Q: A tyrosine sits beside an arginine on a strand of the target, the bacterial CRISPR-associated endoribonuclease Cas2, whose sequence is: MYVIVTYDIEQERVGKILKVCRKYLNWVQNSVFEGEITQAKFEKLKLELQENIERSRDSVRFYIISDKTLVTVEVLGQEKGSTSFMY

The starting design is a helical minibinder of 92 residues: SMSARELLRQLRRFQLPARTYQVLLDGVASGSPRRLRSAFDYVRRDARRRLAQAVADGDVSAADAERMLRDLDAALEHFGRSYERLRAAANS

How does it meet that tyrosine?

A: The binder's second helix lies against it, at target Tyr63. All structures and binding effects here are predictions, not experimental findings. Each step mutates the binder and is compared with the best design so far.

Q: The first step puts valine in place of Arg19, which lies against target Phe85, and phenylalanine in place of Leu25, which nestles among target Ile4, Tyr63 and Val71. Does complementarity improve?

A: No, predicted binding worsens sharply, with no reliable pose. The ring may crowd that hydrophobic patch, though either mutation could be responsible.

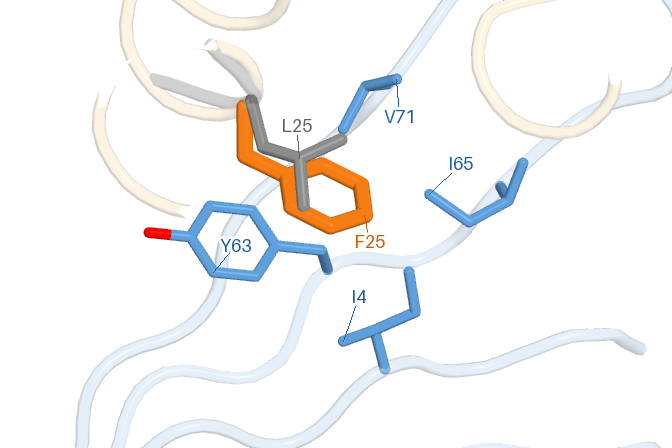
Phenylalanine in place of Leu25, overlaid on the earlier pose near target Ile4, Tyr63 and Val71, with the old side chain gray, the new orange and target residues blue. Each close-up shows one of several predicted models, with close polar atoms joined by dashes; the text follows the consensus of the predictions, so the two can differ.

Q: Next is lysine in place of Arg12, which hydrogen-bonds to target Tyr2 and forms a salt bridge with Glu34, and phenylalanine in place of Gln22, which hydrogen-bonds to target Thr6 and Ser82. What is the expected affinity change?

A: A large decrease, and the placement becomes uncertain. Lysine keeps the charge, so suspicion falls on phenylalanine, which cannot hydrogen-bond to Thr6.

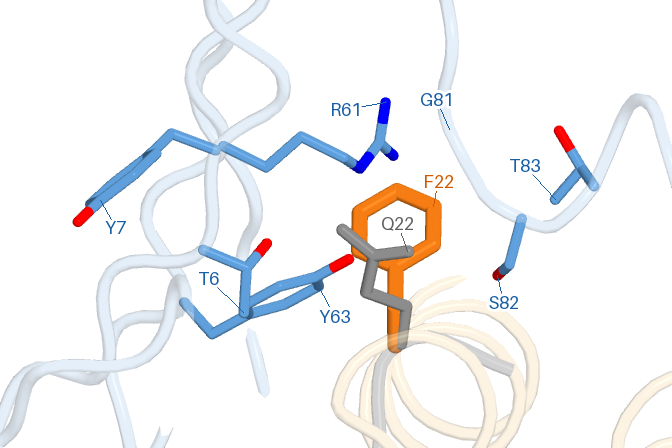
Phenylalanine in place of Gln22, overlaid on the earlier pose near target Thr6 and Ser82.

Q: True or false: phenylalanine in place of Ala29, which touches target Val71, with lysine in place of Ser38, which grazes target Met86, would favor binding.

A: False; predicted binding suffers badly. The ring reaches target Tyr63, Ile65 and Val71, while the lysine finds no lasting partner. The binder shifts and loses its backbone hydrogen bond from Ala4 to target Lys68, perhaps to accommodate the ring.

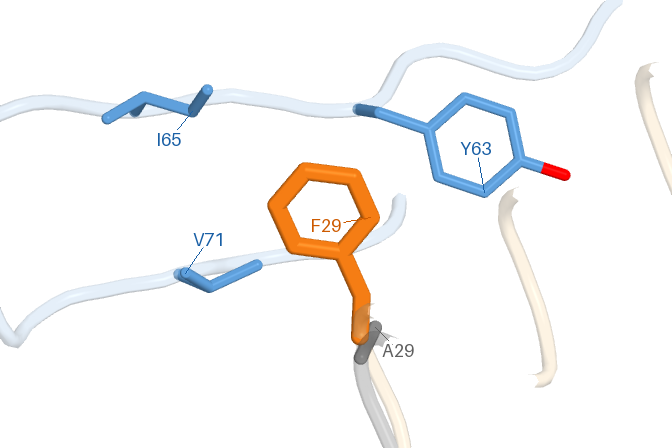
Phenylalanine in place of Ala29 near target Tyr63, Ile65 and Val71, with the old binder overlaid on the new pose.

Q: Take isoleucine in place of Arg19, the neighbor of target Phe85, and asparagine in place of Tyr83, which rests on target Thr69. Does the binder hold on more tightly?

A: Seemingly not; its modelled grip loosens greatly, leaving no dependable pose. Both replacements are shorter and may fall short of their partners.

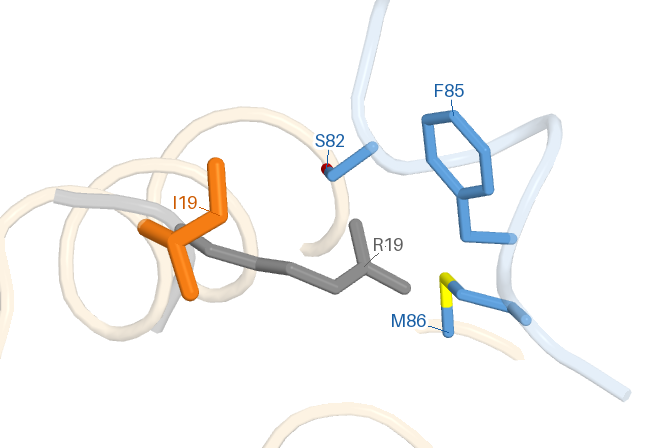
Isoleucine in place of Arg19, overlaid on the earlier pose near target Phe85 and Met86.

Q: Now comes methionine in place of Arg12, the partner of target Glu34, and glutamine in place of Asp26, which pairs with target Arg61 and hydrogen-bonds to Tyr63 and Ser82. Is affinity lost or gained?

A: Much predicted affinity is lost, and no clear pose emerges. Neutral side chains cannot form either salt bridge, a plausible cause.

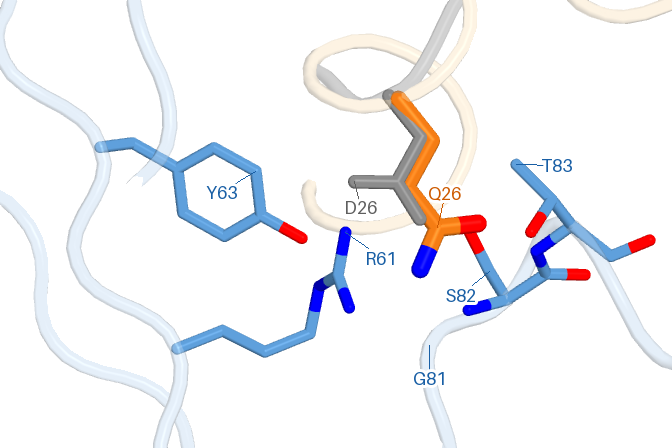
Glutamine in place of Asp26, overlaid on the earlier pose near target Arg61, Tyr63 and Ser82.

Q: Evaluate lysine in place of Leu16, whose backbone hydrogen-bonds to target Gln29, with phenylalanine in place of Tyr21, which skims the same residue.

A: The variant is predicted to underperform by far. The phenylalanine settles on target Ile4 and Val32, but the lysine only brushes Gln29. The binder moves and parts from target Lys68, which may outweigh the new packing.

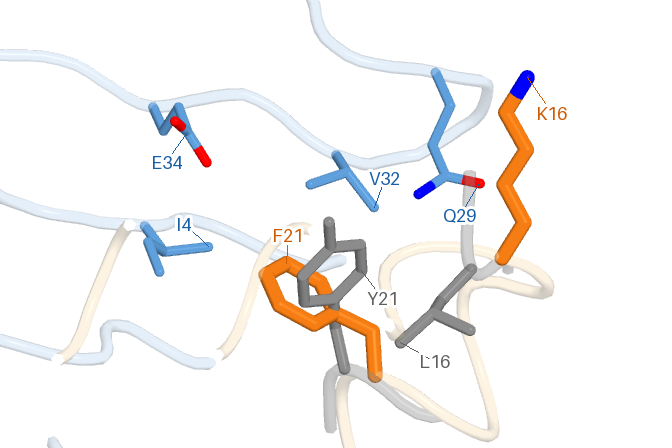
Phenylalanine in place of Tyr21 and lysine in place of Leu16, near target Ile4, Gln29 and Val32.

Q: Binder Arg5 lies against target Tyr2 and pairs with Glu36. Does valine in place of Arg5, with glutamate in place of Arg12 opposite target Glu34, improve the fit?

A: No, computed binding worsens greatly, without a trustworthy pose. Positive charges disappear and a negative one faces Glu34, so this acidic edge probably repels the binder.

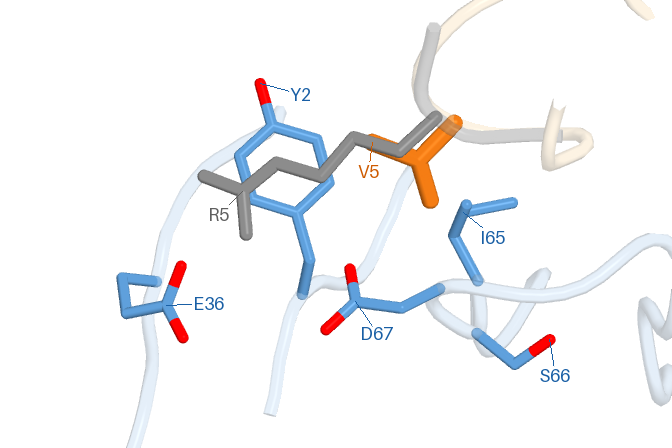
Valine in place of Arg5, overlaid on the earlier pose near target Tyr2 and Glu36.

Q: What affinity change is expected from threonine in place of Met2, which grazes target Thr69, and glutamine in place of Asp26, the partner of target Arg61 and Tyr63?

A: A decrease. The threonine makes no lasting contact, and the glutamine lies against target Gly81 and Phe85 in a shifted pose. Losing the salt bridge to Arg61 likely matters.

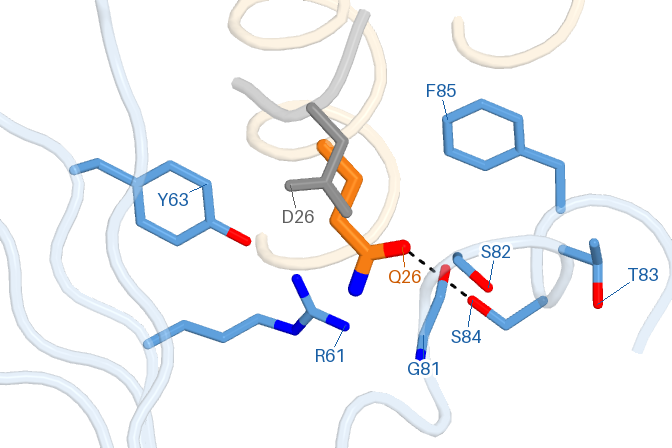
Glutamine in place of Asp26, near target Arg61, Tyr63, Gly81 and Phe85.

Q: True or false: phenylalanine in place of Ala29, beside target Val71, with tryptophan in place of Arg35, which skims target Met86, would favor binding.

A: False; predicted binding falls steeply. The phenylalanine meets target Ile4, Tyr63 and Ile65, and the tryptophan covers Met86. Yet the binder shifts, separating its Leu8 from target Ile4 and its Ala4 from target Lys68. Both variants with this phenylalanine move, suggesting limited room.

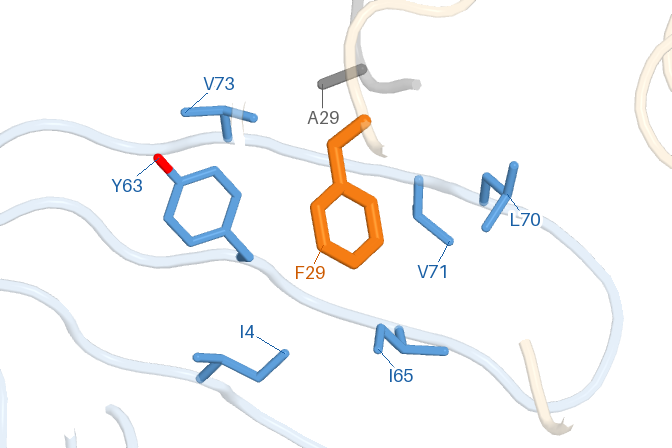
Phenylalanine in place of Ala29, near target Ile4, Tyr63 and Ile65.

Q: Is the hold tighter with leucine in place of Pro17, which brushes target Gln29, and histidine in place of Tyr83, which leans on target Thr69?

A: Seemingly not; the modelled grip is far looser and the pose unresolved. Histidine may cover Thr69 poorly, or leucine may disturb the binder's loop.

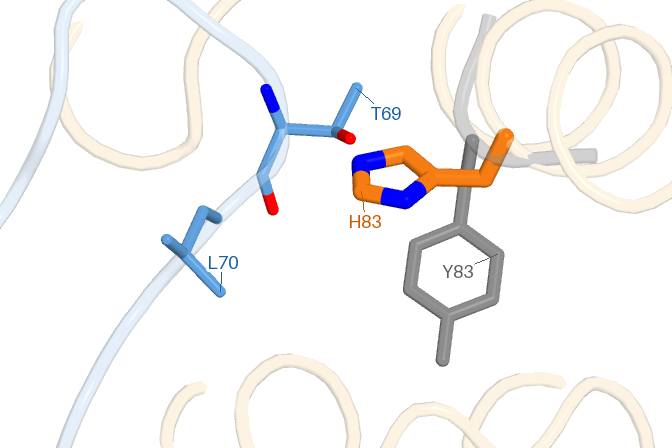
Histidine in place of Tyr83, overlaid on the earlier pose near target Thr69 and Leu70.

Q: Consider lysine in place of Leu8, which sits on target Ile4 and Ile65, and proline in place of Ala29, against target Val71. Is affinity lost or gained?

A: Predicted affinity drops heavily, with no credible placement. A charge suits those isoleucines poorly, and proline tends to disrupt helices, so either could explain it.

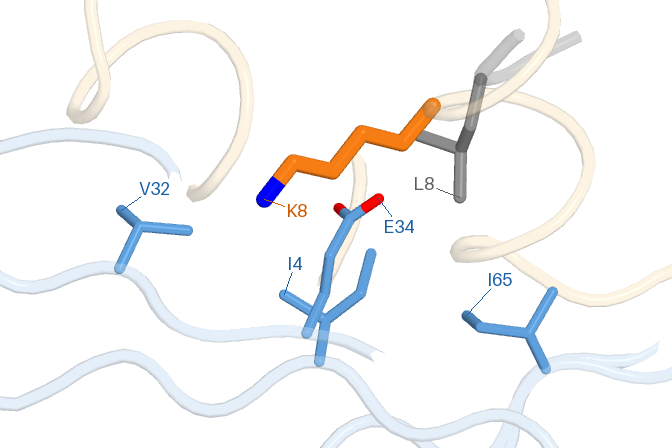
Lysine in place of Leu8, overlaid on the earlier pose near target Ile4 and Ile65.

Q: Evaluate lysine in place of Arg12, which engages target Tyr2 and Glu34, with glycine in place of Pro17, at the fringe of target Gln29.

A: It is predicted to outperform the start and becomes the best design so far, so both mutations carry forward. The lysine keeps the salt bridge to Glu34 but drops the bond to Tyr2, and the glycine still only grazes Gln29. The contacts don't explain the gain, though glycine might let the loop relax.

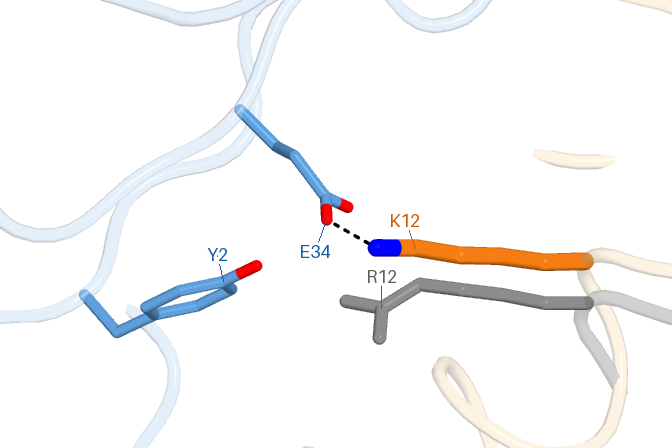
Lysine in place of Arg12, near target Tyr2 and Glu34.

Q: On that design, does complementarity improve with tryptophan in place of Leu8, over target Ile4 and Ile65, and glutamate in place of Asp26, which is bonded to target Arg61 and Tyr63?

A: No, predicted binding is far worse, and the pose is uncertain. Glutamate keeps the charge but may overshoot its partners; the tryptophan's share cannot be separated.

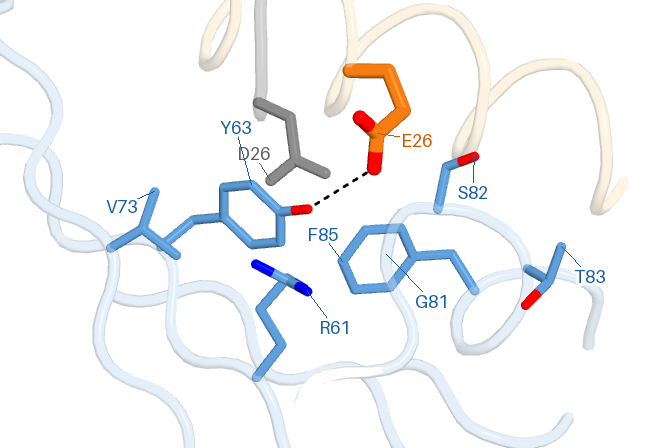
Glutamate in place of Asp26, near target Arg61 and Tyr63.

Q: What change is expected from tryptophan in place of Leu8, again at target Ile4 and Ile65, with alanine in place of Gly27, which has no regular target partner?

A: A large decrease in predicted affinity. The tryptophan hydrogen-bonds to target Tyr2 and Glu34 and touches Ile4, but misses Ile65, while the alanine stays out of contact. Binder Ser3 and Ala4 let go of target Lys68, which may be the cost.

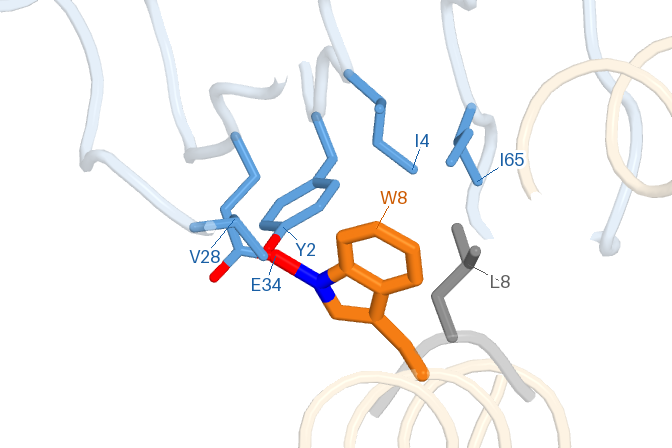
Tryptophan in place of Leu8, near target Tyr2, Ile4, Glu34 and Ile65.

Q: True or false: tyrosine in place of Leu16, whose backbone bonds to target Gln29, with isoleucine in place of Leu86, now against target Leu70, would favor binding.

A: False; modelled binding is much poorer. The backbone bond survives, the isoleucine moves to target Lys68 and Thr69, and binder Ser3 leaves target Asp67. These modest changes don't account for so large a loss.

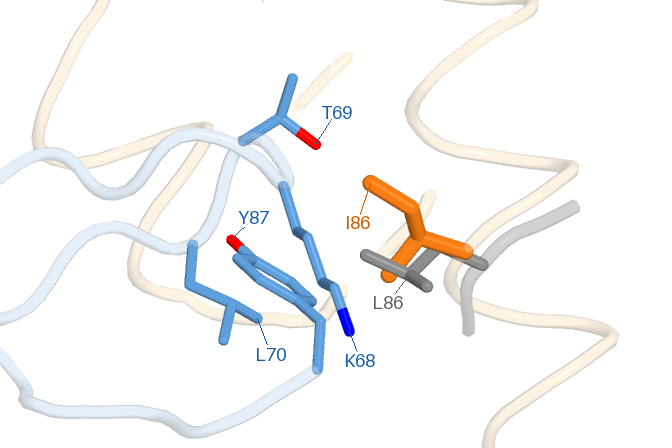
Isoleucine in place of Leu86, near target Lys68, Thr69 and Leu70.

Q: Does the binder hold on more tightly with tryptophan in place of Leu8, on target Ile4 and Ile65, and isoleucine in place of Tyr21, now resting on target Gln29?

A: Seemingly yes, by prediction, and both mutations join the best design so far. The tryptophan spans target Tyr2, Ile4, Val28, Val32 and Ile65 and hydrogen-bonds to Glu34. The isoleucine meets target Val32, and binder Arg5 gains a salt bridge to target Asp67. Since the tryptophan fares badly in other pairings, the smaller residue at binder position 21 may give it room.

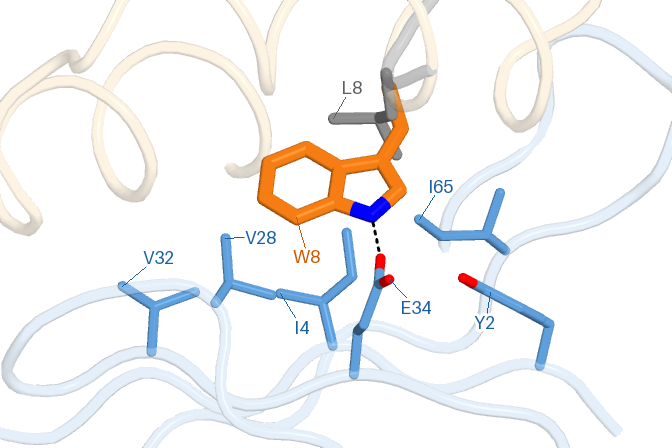
Tryptophan in place of Leu8, near target Tyr2, Ile4, Val28, Val32, Glu34 and Ile65.

Q: Is affinity lost or gained with serine in place of Leu16, backbone-bonded to target Gln29, and tyrosine in place of Phe79, which lies on target Thr69?

A: Predicted affinity falls a long way. The serine keeps the backbone bond, and the tyrosine adds a hydrogen bond to the backbone of Thr69. However, the binder shifts, and its Ser3 and Ala4 leave target Asp67 and Lys68, probably losing more than the new bond supplies.

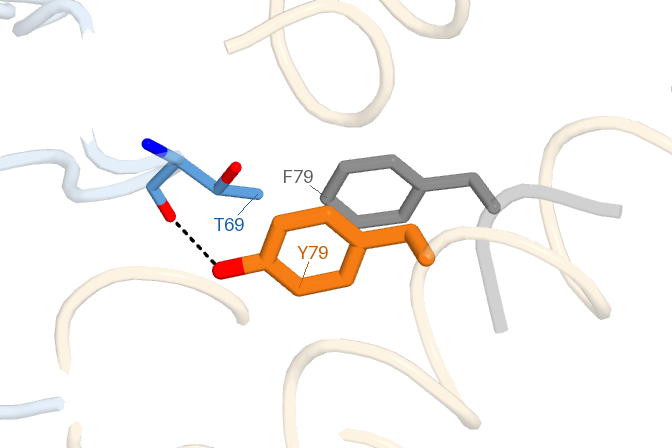
Tyrosine in place of Phe79, near target Thr69.

Q: Which design is best overall?

A: The one carrying Trp8, Lys12, Gly17 and Ile21, which has a confidently modelled interface and is predicted to bind better than the start: SMSARELWRQLKRFQLGARTIQVLLDGVASGSPRRLRSAFDYVRRDARRRLAQAVADGDVSAADAERMLRDLDAALEHFGRSYERLRAAANS

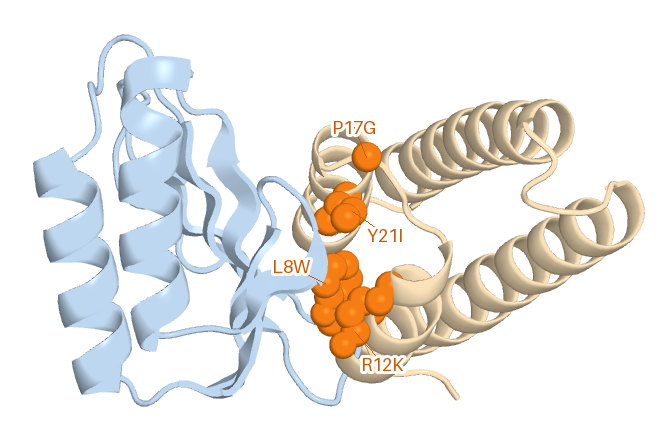
The whole final complex, with the target pale blue, the binder pale orange and side chains that differ from the start as orange spheres.

Q: What does this target want from a binder?

A: The predictions favor hydrophobic cover for its strands: binder Trp8 together with Ile21 around target Val32, Leu25 on target Ile4 and Tyr63, and a small Ala29 at target Val71. Around these they favor positive charges at binder positions 5 and 12, facing target Glu36, Asp67 and Glu34, with binder Asp26 at target Arg61 and Gln22 at target Thr6. They also favor keeping binder Ala4 bonded to target Lys68, Leu16 to target Gln29, and Phe79, Tyr83 and Leu86 against target Thr69.

Because the mutations come in pairs, individual blame remains an inference. Still, the predictions argue against removing those charges, lengthening binder Asp26, placing rings at binder positions 22, 25 or 29, or gaining a local contact at the price of the hold on the target's Lys68 loop.